Mutating a nanobody against a DinB family protein

The target is a DinB family protein from Chitinophagaceae bacteria. The site in question spans helices, a short strand and nearby loops, and the binder is a 122-residue nanobody.

Target sequence: MRGGSRTFKHQKREPMNLDAYFQQLDQQEAEALQLADQLPPDLPAPAEGRWSPLQELEHICLTEALVRKVLRHPSDKRAGVPELFGNQRLEKLVVAGRKSPIEAPEYLHPKGRLATAADFGHCFRAQRAELKEDLGSGRILPDDRTHPHPVLGELTIADWLYFLVQHTQRHLVSLRESLQTATSS

Starting nanobody: QVQLVETGGGLVQAGGSLRLSCAASGNTFSIYGMGWYRQAPGKQRELVAAIIIPDITYYADSVQGRFTISRDNAKNAVYLQMNSLTPEDTAVYFCNAAQNVRRGSSGYKKYWGQGTQVTVSS

The two are predicted to dock like this:
Amino acid sequence: MRGGSRTFKHQKREPMNLDAYFQQLDQQEAEALQLADQLPPDLPAPAEGRWSPLQELEHICLTEALVRKVLRHPSDKRAGVPELFGNQRLEKLVVAGRKSPIEAPEYLHPKGRLATAADFGHCFRAQRAELKEDLGSGRILPDDRTHPHPVLGELTIADWLYFLVQHTQRHLVSLRESLQTATSS
Amino acid sequence: QVQLVETGGGLVQAGGSLRLSCAASGNTFSIYGMGWYRQAPGKQRELVAAIIIPDITYYADSVQGRFTISRDNAKNAVYLQMNSLTPEDTAVYFCNAAQNVRRGSSGYKKYWGQGTQVTVSS
């Protein structure tokens, strides 16, 4: 703060662009479904303490379902700005900046409920459609209300929406690496 | 540091009920979630129920519909109402809390209570 030259009067606080976000959701959904179809159905975990590709796909569904539950819940807390992090910073923290796996909470661990990549496709398409409906109808409004994230602290609704796509992207990077390893050997 | 104290365990006949309580004390700023785990002799510790801000709950399949987790945010306390108990519910029940910590560490810190014994006789 003492070394900064910015004033709050010059800072632009743009609301989330839902059209661009829907495009991001659709593009990522297509990527996820294509990757799930390409993965061999019985690939094992790539290392001890890691999940198999099918387990990782289940974790994606569990996490996105949790984020949607958080976003539908009311909050009295407000940040006063539409984003505390923003998409670029969340990409850096969640996708690019991860040095080693952070252990997910046990309620987000896969439980073997997906038997196939097709099961993932059904779950993921349905959940993404529900999220888009919630945003389009205003049941989820990307205002400055906040909910705490266990690692990142308070996130606005827009931050949570960006976290959702960046968390999924991190796992798609991992899954693509597993596919590359399987096809290279 | 956060200390967790469990109360409410004991001996109960099958079909009975117990209510477990757990209060957090010490530096309780930024506790975002609390929960109950249990460990039976010779078994691994398993999640029974969790409640996280903003009041999202999770239950193990084996207790769904019989157990209810709730919390008192003002007291940083969590409760587990256990109904329709069976001998398979016999275990030491541990309270757990998760606290958001400063950036540059593991992101959050977990705390565990000492545990309270629940014994369900047939």

Both chains are numbered sequentially, without an antibody numbering scheme. On the target, L66, K69, V70, E106 and Y107 lie in helices, H147 and P148 in the strand, and H73, E103, P105, R113, P150 and V151 in loops. The starting nanobody meets this surface with its three CDR loops and part of its framework.

Every structure and outcome here is a computer prediction, not a laboratory measurement. Each mutant is made from the incumbent, the best design so far, and replaces it only by doing better.

The first mutation is Y108I, in CDR3, and the modelled interface deteriorates. The tyrosine rests against target P150 and V151, whereas isoleucine only grazes V151. Binder Y37 gains a hydrogen bond to target E106, but this apparently cannot make up for the reach and breadth of the ring. The starting design remains the incumbent.

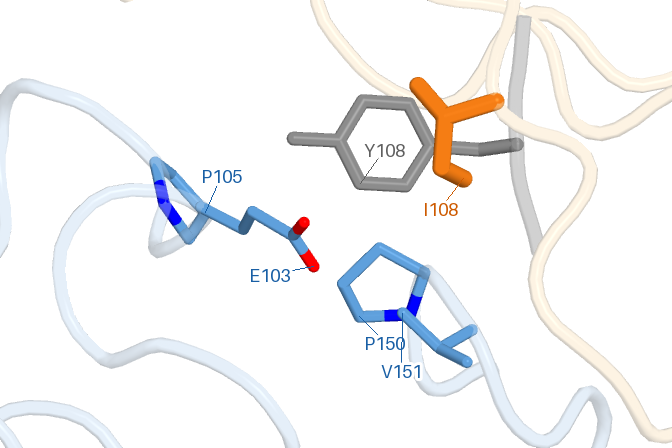
Y108I near target E103, P105, P150 and V151, with the old side chain gray, the new one orange and target residues blue. In every panel, a dashed line is a polar contact in that particular model; the text follows the consensus of the predictions, so the two can differ.

With Y32L, in CDR1, predicted binding is greatly reduced. The tyrosine lies against target P150, and aromatic faces generally pair well with proline rings. Leucine is hydrophobic but has no such face, which may be the problem. The mutant cannot be placed reliably on the target, so its contacts are unknown.

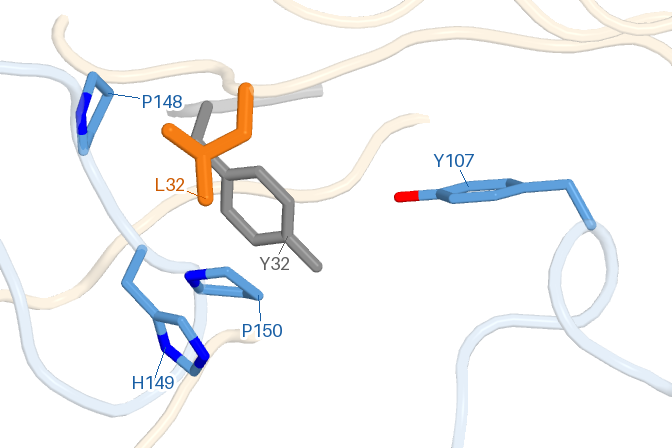
Y32L with target Y107, P148, H149 and P150.

D55Y, in CDR2, makes the modelled interface deteriorate sharply. The aspartate only brushes target H73, and the mutant yields no dependable complex. So faint a contact does not explain the loss; aspartate may support the turn of the loop, or tyrosine may be too bulky here.

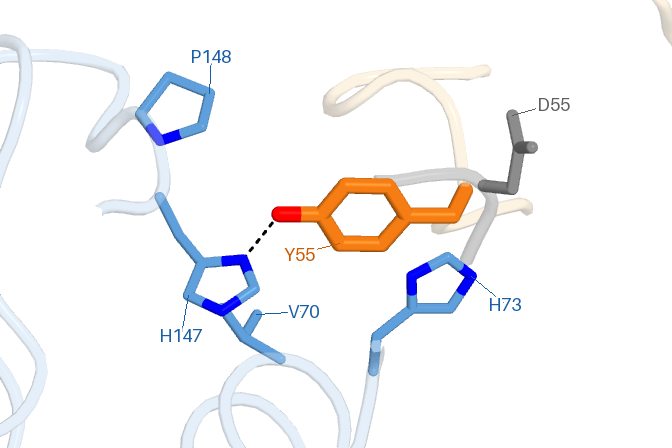
D55Y with target V70, H73, H147 and P148.

Also in CDR2, Y58V reduces predicted binding. Tyrosine covers target L66 and Y107, while the short valine hardly reaches them or K69. Binder L47 loses target E106 and binder I56 loses L66, though binder Y37 now meets E106 and the backbone of binder T57 hydrogen-bonds to K69. Valine seems too small to cover this hydrophobic patch, and the incumbent stands.

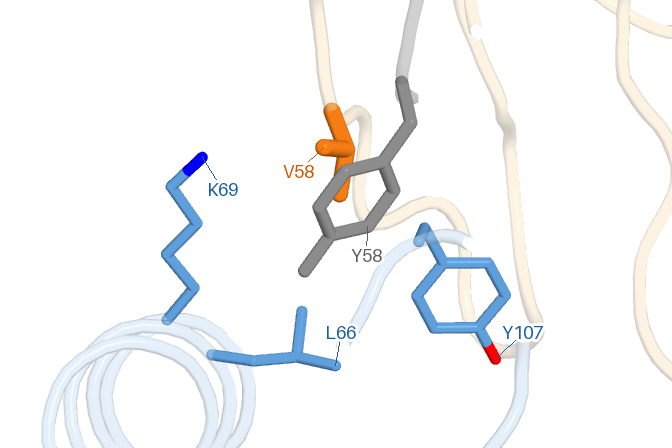
Y58V with target L66, K69 and Y107.

Next comes N100M, in CDR3, and the modelled interface improves. Asparagine hydrogen-bonds to the target backbone at P150 and V151; methionine gives that up and settles against P148 and P150. Polar groups must shed water to bond with each other, so the net gain can be small, and covering prolines with a flexible nonpolar chain is probably worth more here. This mutant becomes the incumbent.

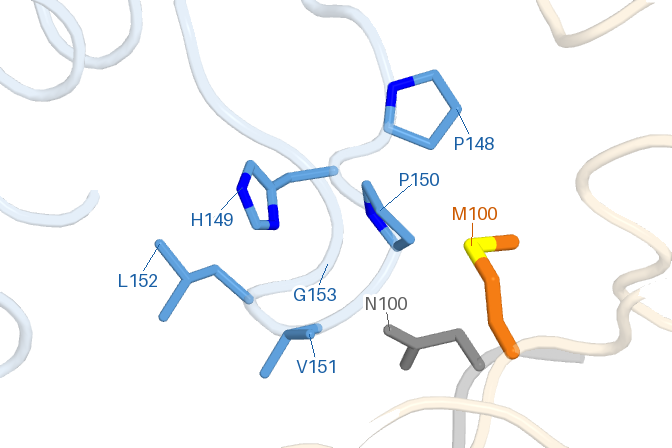
N100M beside the target stretch from P148 to G153.

Under Y32G, predicted binding falls steeply. Glycine removes the side chain that lies on target P150 and may also loosen CDR1. As with leucine, no trustworthy binding arrangement emerges. Taken together, the two results suggest that the aromatic ring matters, whether for the contact itself or for the shape of the loop.

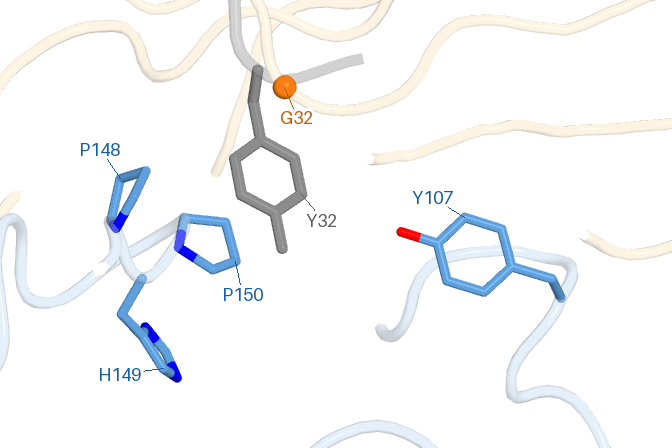
Y32G with target Y107, P148, H149 and P150.

Y58F improves predicted binding. Phenylalanine sits on target L66 and Y107 just as tyrosine does, while binder P54 loses its packing with target H147 and binder D55 with H73. These contacts do not account for the gain. One reading that also fits the valine result is that the ring is useful, while the hydroxyl is a small burden beside a nonpolar surface. The incumbent now carries N100M and Y58F.

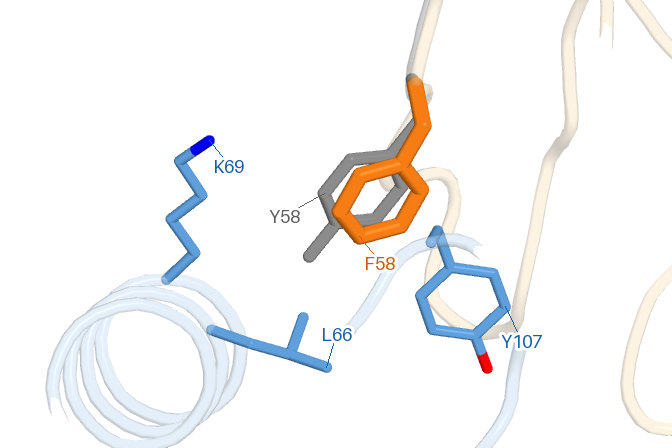
Y58F with target L66, K69 and Y107.

G107H, in CDR3, leaves predicted binding essentially unchanged. The glycine skims target P150 and V151, and the histidine finds no lasting partner. A larger side chain seems to offer little when it does not engage the target, and the mutation is not kept.

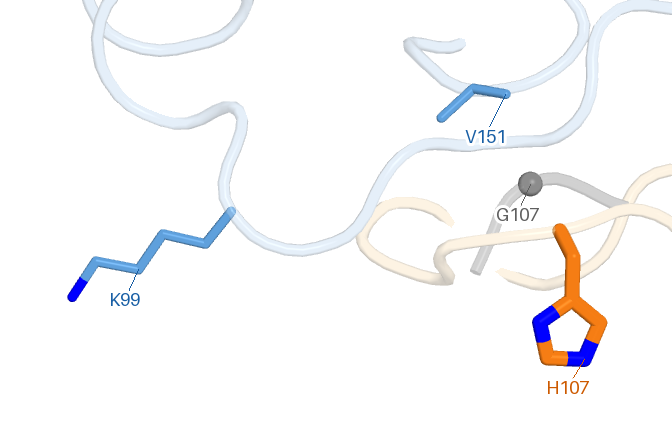
G107H with target K99 and V151.

With I56T, in CDR2, the modelled interface deteriorates badly. Isoleucine nestles against L66, K69 and V70 on the target helix, but threonine retains only K69. Both side chains branch at the beta carbon, yet threonine is shorter and polar. Losing hydrophobic cover over the leucine and valine is the likely cost, and the incumbent keeps isoleucine.

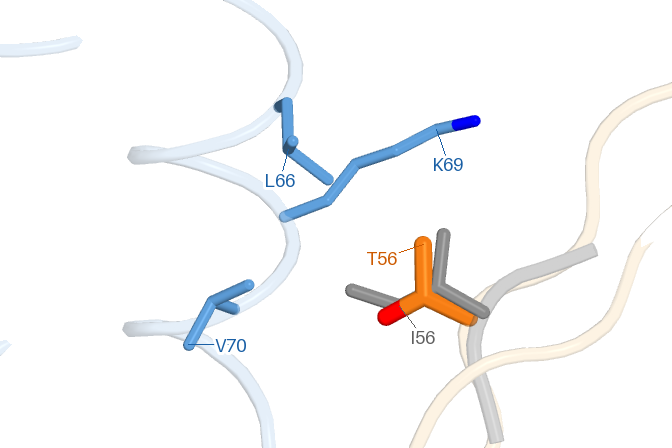
I56T with target L66, K69 and V70.

A50L, again in CDR2, lowers predicted binding. Alanine is just within reach of target Y107, and leucine presses on it fully, while binder P54 regains target H147. However, binder L47 loses target E106 and Y107, and binder I52 loses L66. The larger side chain appears to crowd out its neighbours, showing why a new contact must be weighed against what it displaces. Alanine stays.

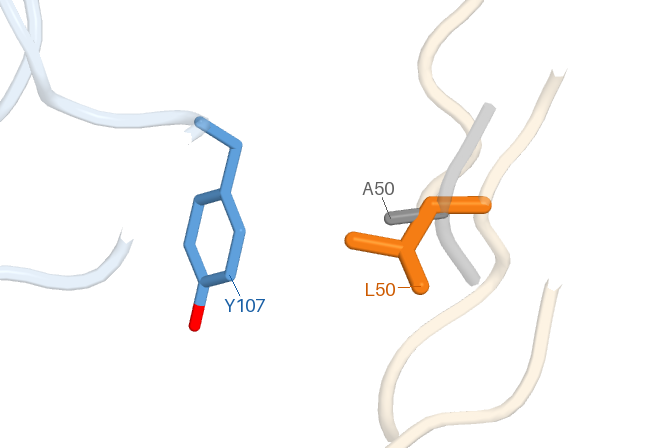
A50L with target Y107.

For S106N, in CDR3, predicted binding is about the same. Serine has no consistent contact with the target, and asparagine merely grazes target I102. Binder Y37 comes to rest on target E106, with no evident benefit. This position seems peripheral, and the incumbent is retained.

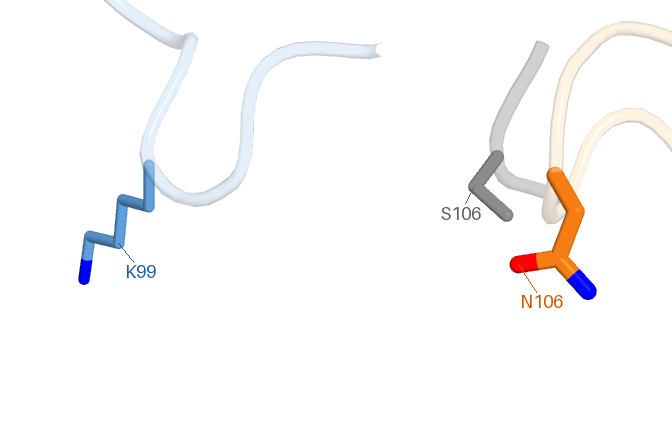
S106N with target K99.

P54H, in CDR2, improves the modelled interface. Proline lies against target H73 and hydrogen-bonds to it through the backbone. Histidine spreads across V70, H73 and H147 and hydrogen-bonds to both target histidines. Elsewhere, binder I53 reaches V70, Y37 meets target E106, and binder K110 forms a salt bridge with that glutamate. A flat ring with polar atoms plausibly suits this partly polar patch, and P54H joins the incumbent.

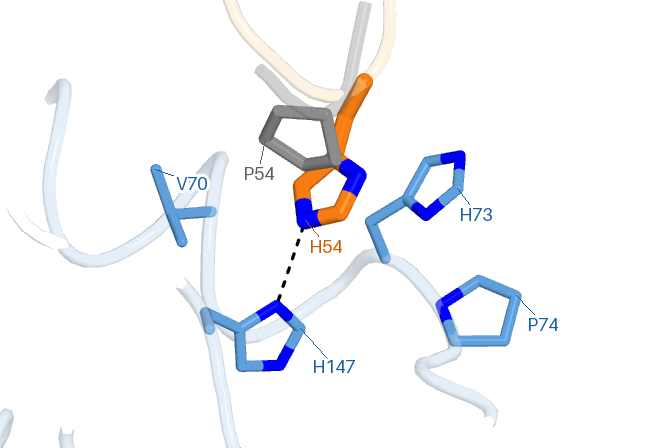
P54H with target V70, H73, P74 and H147.

At the same position, H54S causes a large drop in predicted binding. Serine keeps only H73, through packing and a backbone hydrogen bond, much as proline did. Binder I52 loses target L66, I53 loses V70 and the K110 salt bridge disappears, although binder Y108 picks up target P105. A hydrogen-bonding group alone is apparently insufficient without the size to span the patch. Histidine stays.

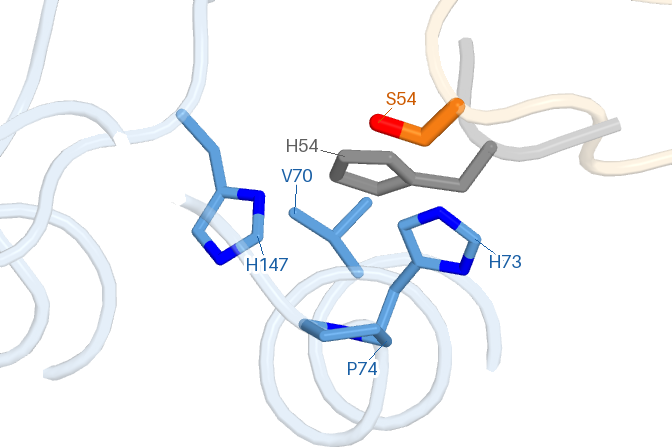
H54S with target V70, H73, P74 and H147.

With A98M, in CDR3, predicted binding is improved. Alanine makes no sustained contact, whereas methionine extends to target P105 and Y107. Binder Y108 also gains a hydrogen bond to the backbone of target E103. Unlike leucine at binder position 50, this side chain reaches Y107 without costing other contacts, which suggests that it fills vacant space. The mutant becomes the incumbent.

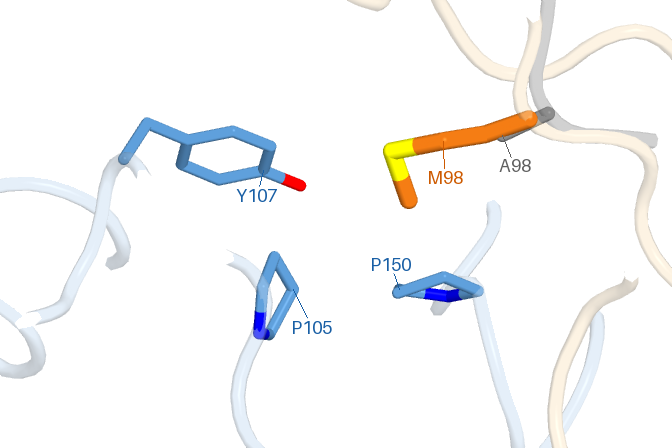
A98M with target P105, Y107 and P150.

H54Y leaves the modelled interface about as good as before. Tyrosine covers target V70, H73 and H147 and keeps a hydrogen bond to H147, though not to H73. Read alongside proline and serine, this suggests that a polar ring spanning the patch matters more than the bond to H73. The incumbent keeps histidine.

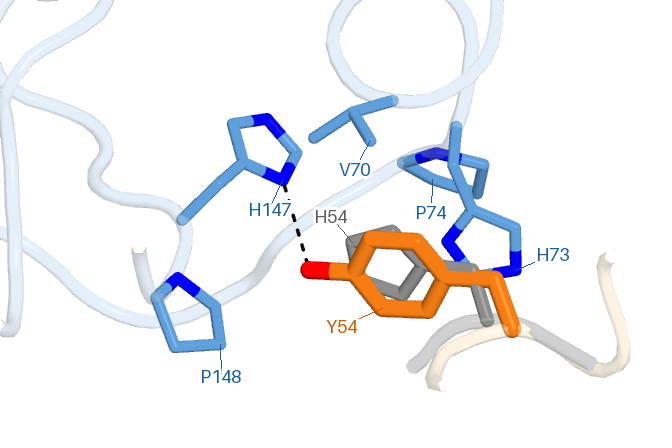
H54Y with target V70, H73, P74, H147 and P148.

The best design overall carries P54H, Y58F, A98M and N100M. Its modelled interface is far better than the starting one and is predicted with confidence, though whether it really binds is unknown.

Final nanobody: QVQLVETGGGLVQAGGSLRLSCAASGNTFSIYGMGWYRQAPGKQRELVAAIIIHDITFYADSVQGRFTISRDNAKNAVYLQMNSLTPEDTAVYFCNAMQMVRRGSSGYKKYWGQGTQVTVSS

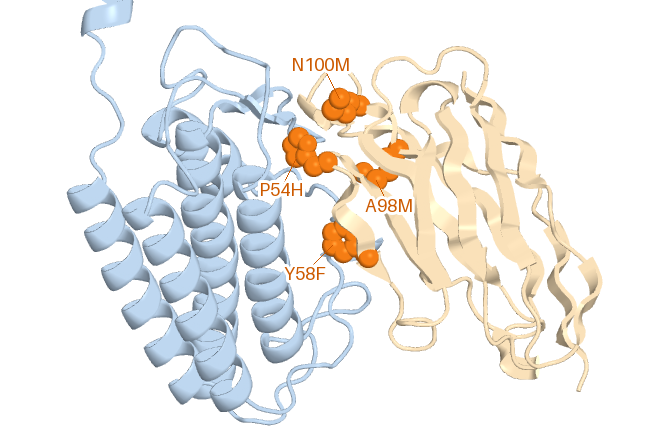
The final complex, with the target pale blue, the binder pale orange and the side chains that differ from the start as orange spheres.

For this target, the predictions favor close hydrophobic cover of the helical patch at L66, V70 and Y107. On the binder, that means isoleucine at 56 and an aromatic ring at 58, preferably phenylalanine, supported by L47, I52 and I53. The target's prolines are best met by binder Y32 and M100 over P148 and P150, M98 over P105, and Y108 against P105 and V151. Binder position 54 calls for a ring that can hydrogen-bond, histidine or tyrosine, across target V70, H73 and H147.

Polar contacts complete the modelled interface: binder Y37 and K110 pair with target E106, and binder D61 with target R113, although none of these was tested by mutation. The predictions argue against shrinking binder residues 54, 56 and 58, removing the rings at 32 and 108, or adding bulk at 50 and 55, and they show little to gain from the changes tried at 106 and 107. Larger side chains are favored where they reach uncovered target surface and leave their neighbours' contacts intact.